# A nanobody against a ribonuclease P protein

The target was the ribonuclease P protein component from a Patescibacteria bacterium, and the binder was a 115-residue nanobody.

Target sequence: MLKRKHRLPVRAKITRSSSHKSRTFRLIIYKNNNPFSRFGFVIGKKIDKRAVVRNRTKRVMRSCIEEMLPKIENGYDMLFILQKNAVGQKRESFYSEIENLFKELKLIK

Starting design: QVQLVESGGGLVQAGGSLRLSCAASGFTSSFYILAWYRQAPGKEREWVAAIQIPYNIIKYADSVKGRFTISRDNAKNTVYLQMNSLKPEDTAVYYCYVYAGGEYWGQGTQVTVSA

Folding the sequences together gives this model.
């Protein structure tokens, strides 16, 4: 049985792609042709060399998205590019930062 | 490691039924998408039915609503597509699909619906 693995697409349709800065991350968002939104999280070694820290930071942010999932608009691919000041940020602060940006972008139902 | 094992395709007369299966395992994400896509010759691959986990939100393409049912069996880690009232227009290769931080595709199974 064959399996296939693909990385998160960062460009699906160029005319609908946009980039938005927030305090602890940059969000790249574009329309997809799928029934659900998809989420990716990137934190480079230049942000923190410790893999445990990078993975924990992504996991905290992912949990915020999971909690918000029922109220997030569908049909978008969203890539979070985490910045240096994301390291050590509390879950509640990530949640508020994401929610505020999503409200501004009309991504909350 | 994500693994997708498909089965259940075949030849069926219009009005008939088929059930596709996909053994889907190896996910480490707490939220993910399970879906079936199809591709007819000369056409783009299109989404047919999908489930978003953990909230079990299900969506169907308009062309299959009321005829197809997506489901899963957590005990077997298996995703199903029950296809009823099949039409010749449903003829395609059907693909099992998972999004869990990345895209994963099965090899596809042929479904052929004859008049």
């Amino acid at each position: 049985m064959l399996k296939r693995k693909h990385r998160l697409p960062v460009r699906a349709k160029i005319t609908r792609s946009s980039s938005h800065k927030s305090r602890t991350f940059r969000l790249i968002i574009y329309k997809n042709n799928n029934p659900f939104s998809r989420f990716g999280f990137v934190i480079g070694k230049k942000i923190d060399k410790r893999a445990v820290v990078r993975n924990r930071t992504k996991r905290v942010m992912r949990s915020c998205i999971e909690e918000m999932l029922p109220k997030i608009e569908n049909g978008y691919d969203m890539l979070f590019i985490l910045q240096k000041n994301a390291v050590g940020q509390k879950r509640e602060s990530f949640y508020s930062e994401i929610e505020n940006l999503f409200k501004e972008l009309k991504l909350i139902k | 490691q994500v693994q997708l094992v498909e089965s259940g395709g075949g030849l069926v007369q219009a009005g008939g039924s088929l059930r596709l299966s996909c053994a889907a395992s190896g996910f480490t994400s707490s939220f993910y998408i399970l879906a079936w896509y199809r591709q007819a010759p000369g056409k783009e691959r299109e989404w047919v039915a999908a489930i978003q986990i953990p909230y079990n939100i299900i969506k169907y393409a308009d062309s299959v609503k009321g005829r197809f049912t997506i489901s899963r069996d957590n005990a077997k880690n298996t995703v199903y597509l029950q296809m009823n009232s099949l039409k010749p227009e449903d003829t395609a290769v059907y693909y099992c699909y998972v999004y869990a931080g990345g895209e994963y595709w099965g090899q596809g199974t042929q479904v052929t619906v004859s008049a």

The structures and outcomes below were all computed, and no affinity was measured. Numbering runs sequentially along each chain, without an antibody scheme.

In the starting design, CDR1 lay against a target helix: binder Phe31 touched its Arg62, Ile65, Glu66 and Leu69, and binder Ser30 hydrogen-bonded to Glu66. CDR2 gathered around target Pro35 and Phe36 in a nearby loop. CDR3 met a target strand, where binder Glu103 formed a salt bridge with Arg38. Each mutant was built from the best design so far, called the working design, and compared with it.

## CDR3 and the target strand

Predicted binding strength for I51L+Y99F was higher than for the starting design. Binder Tyr99 had touched target Leu8 and Arg38 and hydrogen-bonded to the Phe39 backbone. Phe99, lacking the hydroxyl, kept only the Arg38 contact. CDR2 position 51 grazed target Phe36 before and after. These contacts did not explain the gain, and neither substitution could be credited alone. Both entered the working design.

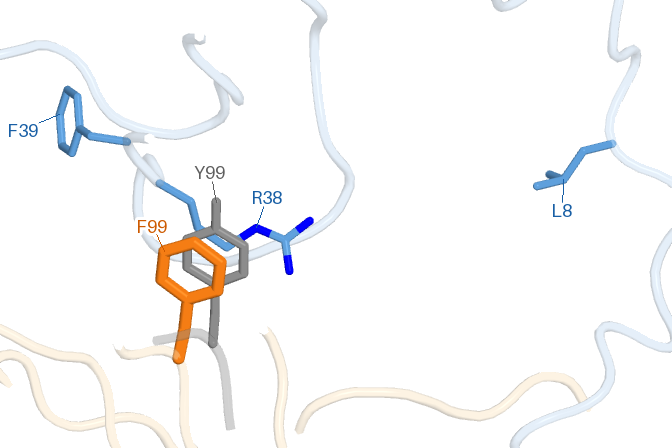
Y99F near target Leu8, Arg38 and Phe39, with the old side chain gray, the new one orange and target residues blue. These views use one predicted model apiece and draw its polar contacts as dashes; the text follows the consensus of the predictions, so the two can differ.

## CDR1 and the target helix

F31L+I33V+Y97H was classified as affinity-enhancing in the predictions. Binder Leu31 kept the ring's contacts with the target helix and Phe39 and also reached Phe41, perhaps because a flexible aliphatic chain settled better into that largely hydrophobic patch. Val33 added target Arg38 to its Phe36 contact, while His97 in CDR3 lost the tyrosine's hydrogen bond to Arg38.

The pose shifted too. Framework Tyr37 and Arg45 gained hydrogen bonds to target Asn33, and binder Phe99 now met target Phe39 and Asp77. The Glu103 salt bridge disappeared, as did a hydrogen bond from binder Lys59 to the target Pro35 backbone. All three substitutions were carried forward, their separate contributions unknown.

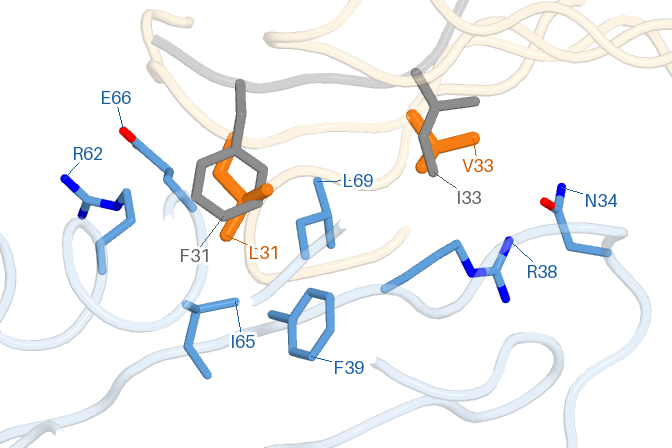
F31L and I33V with target Asn34, Arg38, Phe39 and helix residues Arg62, Ile65, Glu66 and Leu69.

## The target loop and strand

L34M+Q52E+F99Y was predicted to be strongly detrimental to binding. The mutant could not be placed reliably on the target, so its new contacts were unknown. Binder Leu34 had made no stable contact, but Gln52 had rested against target Phe36 and Leu69, where a charged glutamate may have been costly to bury. Tyr99 restored a hydroxyl beside the strand. The working design was kept.

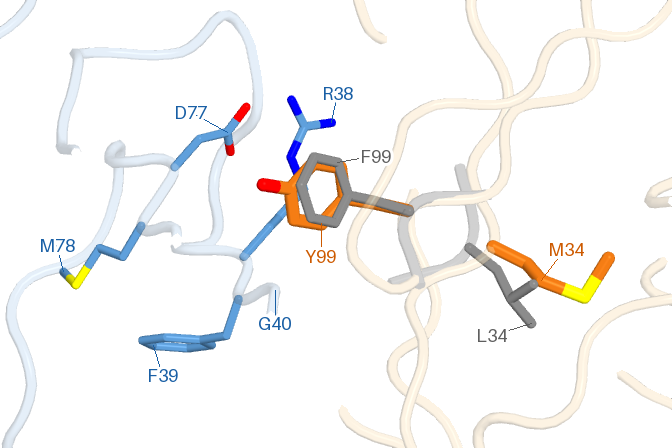
F99Y and L34M, overlaid on the earlier pose, near target Arg38, Phe39 and Asp77.

Should the binder carry S30G+K59D+F99S, the model indicated, its affinity would fall sharply. No dependable pose emerged. Gly30 removed the hydroxyl that had bonded to target Glu66, Asp59 replaced a long chain lying on target Pro35 and Phe36 with a short acid, and Ser99 removed the ring against the strand. Any of these could have mattered, and none was adopted.

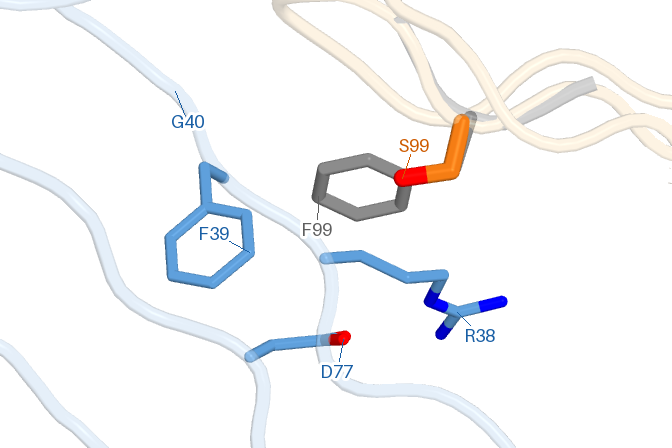
F99S, overlaid on the earlier pose, beside target Arg38, Phe39, Gly40 and Asp77.

Once A50L+I57V+H97L was introduced, the nanobody became a much weaker binder in the model and was set aside. Its position on the target was uncertain. Binder Ala50 had sat against target Pro35 and Phe36, probably with little room for leucine. Val57 shortened another side chain touching Phe36, and Leu97 replaced a histidine only lightly in contact with target Arg38.

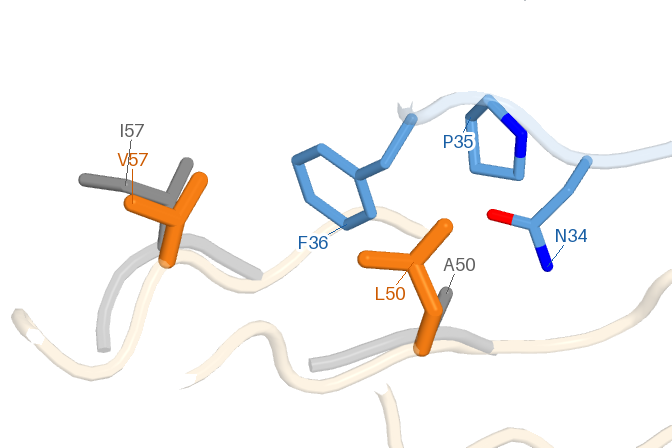
A50L and I57V, overlaid on the earlier pose, at target Asn34, Pro35 and Phe36.

Predicted binding strength for S30A+F99V+G101P was far below that of the working design, which stayed. With no trustworthy pose, the causes could only be inferred. Binder Ala30 could not hydrogen-bond to target Glu66 as serine had, and Val99 offered the strand less surface. Proline may also have distorted CDR3 where Gly101 had skimmed target Phe39 and Gly40.

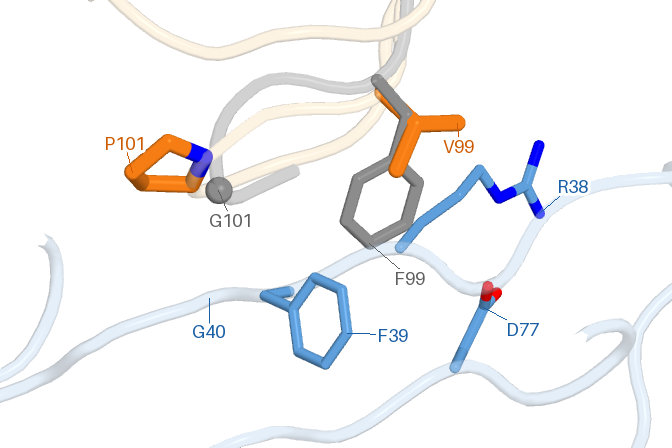
F99V and G101P, overlaid on the earlier pose, along target Arg38, Phe39 and Gly40.

## CDR1 and its neighbors

L31I+V33I+H97Y was classified as affinity-reducing in the predictions and was not kept. The pose moved, and binder Ile31 held none of leucine's contacts steadily. Ile33 still touched target Phe36 and Arg38. Tyr97 regained its hydrogen bond to Arg38, and the Lys59 hydrogen bond and Glu103 salt bridge returned, but the framework bonds to target Asn33 were lost. Isoleucine branches closer to the backbone than leucine does, which may have suited the helix patch poorly.

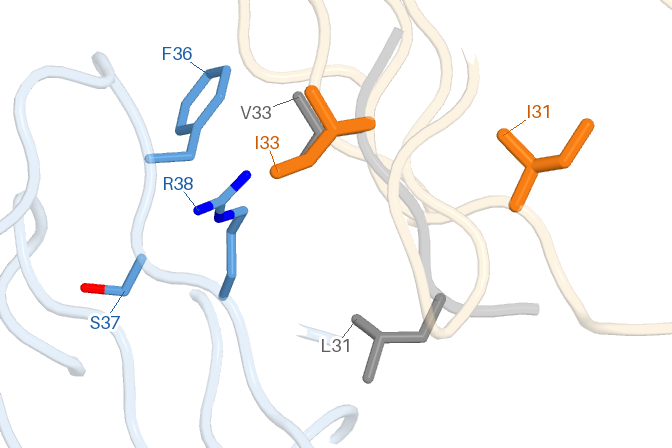
L31I and V33I near target Phe36, Ser37 and Arg38, with the old binder overlaid on the new pose.

Y32R+V33I+F99L was likely, by computation, to be very detrimental to binding, and it was dropped. No convincing complex was obtained. Binder Tyr32 had lacked stable target contacts, though it might have supported CDR1. Ile33 added bulk by target Phe36 and Arg38, and Leu99 took away the flat ring lying against the strand.

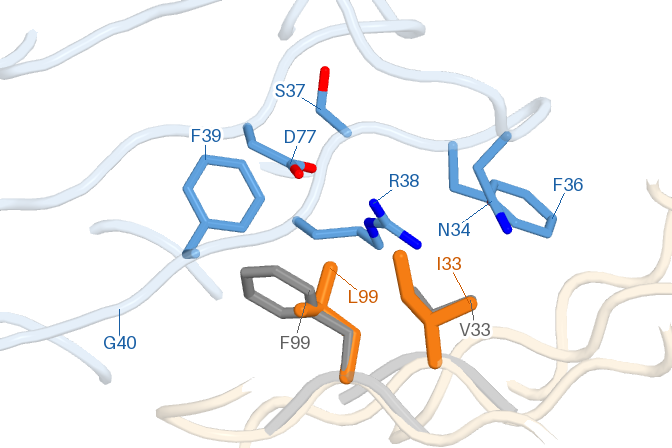
V33I and F99L, overlaid on the earlier pose, near target Phe36, Arg38, Phe39 and Asp77.

With S29A+A35G+P54S in the binder, affinity was expected to fall, so the working design stood. Positions 29 and 35 lost faint contacts with target Arg62 and Asn34, respectively. In CDR2, Ser54 traded proline's light touch on target Leu69 for a hydrogen bond to Glu66, and the Glu103 salt bridge returned. These gains did not account for the decline. Removing a proline and adding a glycine may have loosened the binder.

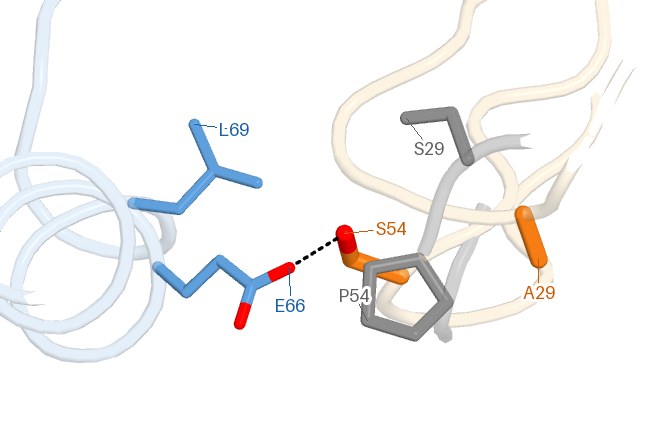
P54S and S29A near target Glu66 and Leu69, with the old binder overlaid on the new pose.

Once L31T+Q52V was introduced, the nanobody became a far weaker predicted binder and was discarded. Its placement was unresolved. Binder Thr31 was shorter and more polar than the leucine that had filled the helix patch, and Val52 was probably too short to span target Phe36 and Leu69 as glutamine had.

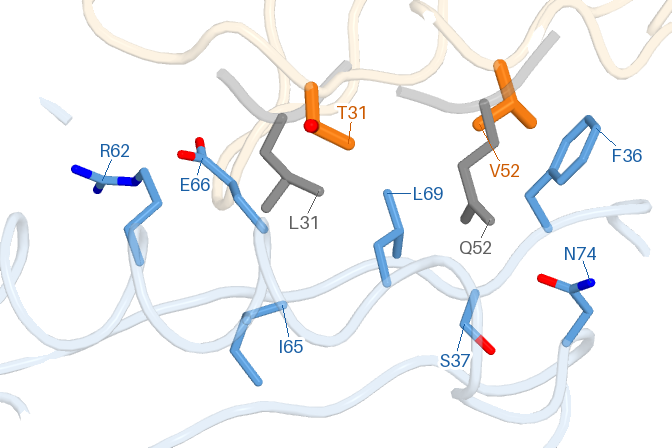
L31T and Q52V with target Phe36, Arg62, Ile65, Glu66 and Leu69.

Modelled binding strength for S29I+A35F was much lower than for the working design, and neither substitution was retained. Both made firmer contacts than before: binder Ile29 with target Arg62, and Phe35 with target Asn34 and Pro35. The Glu103 salt bridge also returned. However, the framework bonds to target Asn33 were lost, along with binder Ala50's contact with Pro35, suggesting that the added bulk had displaced the target loop.

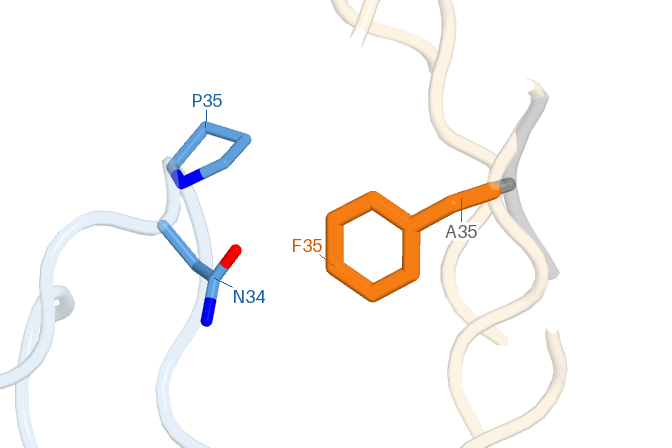
A35F beside target Asn34 and Pro35, with the old binder overlaid on the new pose.

## The CDR2 side of the interface

L31V+A50V+Y55R was classified as strongly affinity-reducing in the predictions and went no further. It gave no reliable pose. Binder Val31 shortened the reach into the helix patch, and Val50 may have crowded target Pro35 and Phe36. Arg55 replaced a tyrosine that had covered target Leu69 and Pro70 while hydrogen-bonding to the Glu66 backbone.

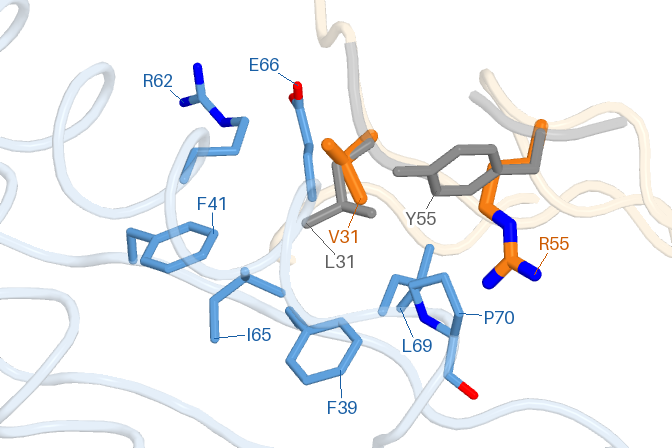
L31V and Y55R, overlaid on the earlier pose, near target Phe39, Phe41, Glu66, Leu69 and Pro70.

S30L+Q52S was predicted to harm binding greatly, leaving the working design unchanged. Binder Leu30 merely brushed target Glu66, without serine's hydrogen bond. Ser52 still touched target Phe36 but no longer reached Leu69, and binder Arg45 lost its bond to target Asn33. Both substitutions thus gave up a link to the helix, a plausible source of the loss.

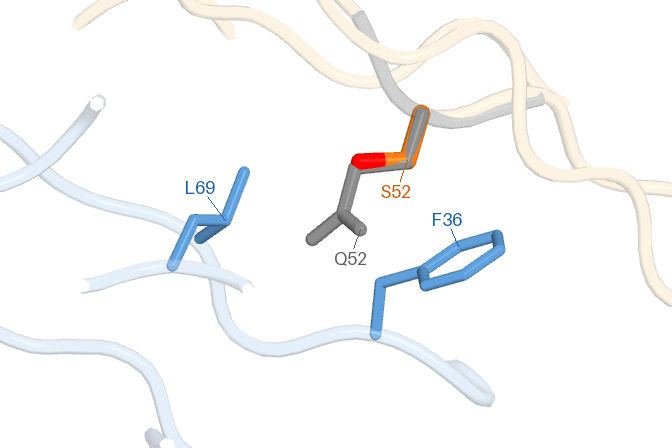
Q52S with target Phe36 and Leu69, with the old binder overlaid on the new pose.

Were the binder to carry L31H+A50F+G101L, its computed affinity would drop steeply. The mutant had no well-defined position on the target and was not kept. Binder His31 brought a polar ring to the largely hydrophobic helix patch. Phe50 and Leu101 put large side chains where small residues had approached the target loop and strand, so crowding was also possible.

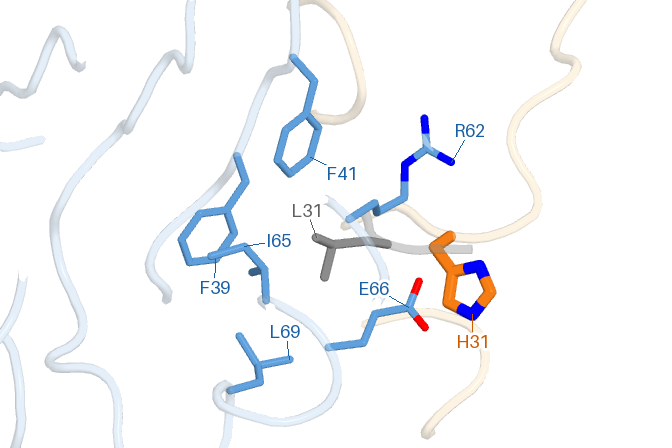
L31H, overlaid on the earlier pose, among target Phe39, Phe41, Arg62, Ile65, Glu66 and Leu69.

Once Y55V+I58Y+F99W was introduced, the nanobody became a much weaker binder in the model and was passed over. Binder Val55 kept target Leu69 but lost Pro70 and the Glu66 backbone bond. Trp99 kept target Arg38 and Asp77 but lost Phe39, so the larger ring apparently fitted less well. Position 58 still only grazed target Phe36. Binder Gln52 gained a hydrogen bond to the target Ser37 backbone, while the bond from Arg45 to target Asn33 disappeared.

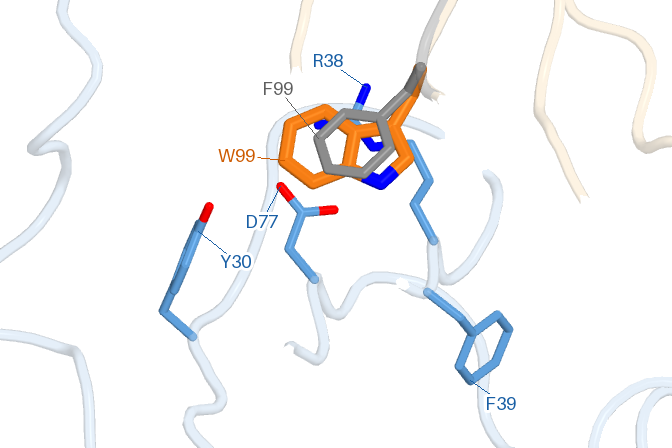
F99W near target Tyr30, Arg38, Phe39 and Asp77, with the old binder overlaid on the new pose.

Predicted binding strength for S30N+Y55I was lower than for the working design, which was retained. Binder Asn30 preserved the hydrogen bond to target Glu66, pointing suspicion toward Ile55, which, like valine, held only target Leu69. Again Gln52 gained the bond to target Ser37 and Arg45 lost the one to target Asn33. Tyrosine's reach and hydroxyl seemed hard to replace with a hydrophobic chain alone.

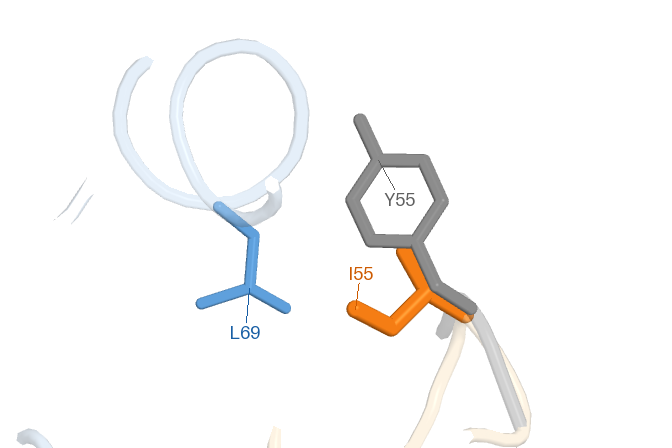
Y55I beside target Leu69, with the old binder overlaid on the new pose.

Q52M+H97Y+F99Y was classified as strongly affinity-reducing in the predictions and was not adopted. No credible pose was found. Binder Met52 offered similar length beside target Phe36 and Leu69 but lacked glutamine's amide. Both tyrosines had contacted target Arg38 in the starting design, so neither was inherently incompatible with the site, and the cause remained unclear.

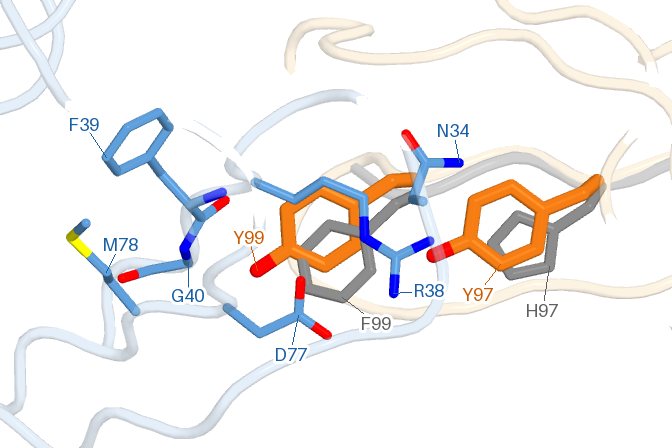
F99Y and H97Y, overlaid on the earlier pose, near target Asn34, Arg38, Phe39 and Asp77.

## The whole interface

The best design carried F31L+I33V+I51L+Y97H+Y99F. It was predicted to bind far better than the starting design, with a confidently modelled interface.

Final design: QVQLVESGGGLVQAGGSLRLSCAASGFTSSLYVLAWYRQAPGKEREWVAALQIPYNIIKYADSVKGRFTISRDNAKNTVYLQMNSLKPEDTAVYYCHVFAGGEYWGQGTQVTVSA

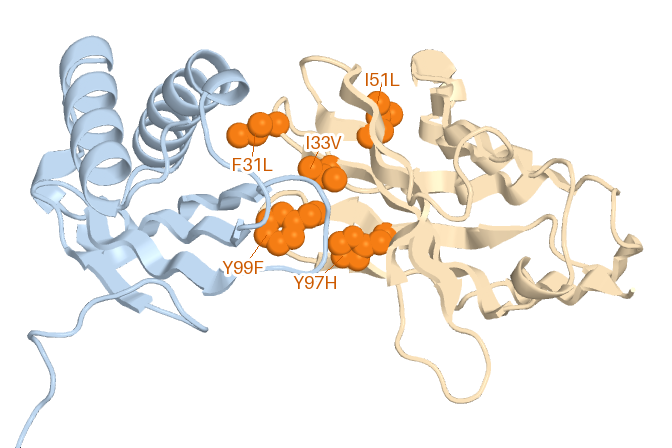
The final complex, with the target pale blue, the binder pale orange and side chains differing from the start as orange spheres.

Because substitutions always came in groups, the preferences at single positions remained inferences. At the target helix, the predictions favored leucine at binder position 31, reaching through to target Phe39 and Phe41. They also favored a small hydrogen-bond donor at 30 for target Glu66, and tyrosine at 55 to cover Leu69 and Pro70 and bond to the helix backbone.

Around target Pro35 and Phe36, they favored a close-fitting set of binder residues: Val33, Trp47, a small Ala50, Ile57, a long Lys59 and a neutral Gln52 that also reached target Leu69. Framework Tyr37 and Arg45 secured the same loop at target Asn33. Against the strand, they favored phenylalanine at binder position 99.

The predictions disfavored mutants with β-branched or polar residues at binder position 31, added bulk at 35, 50 or 101, or replacements for Gln52, Tyr55 or Phe99. Recovering the salt bridge to target Arg38 was no assurance of improvement, since every mutant that did so was predicted to bind more weakly.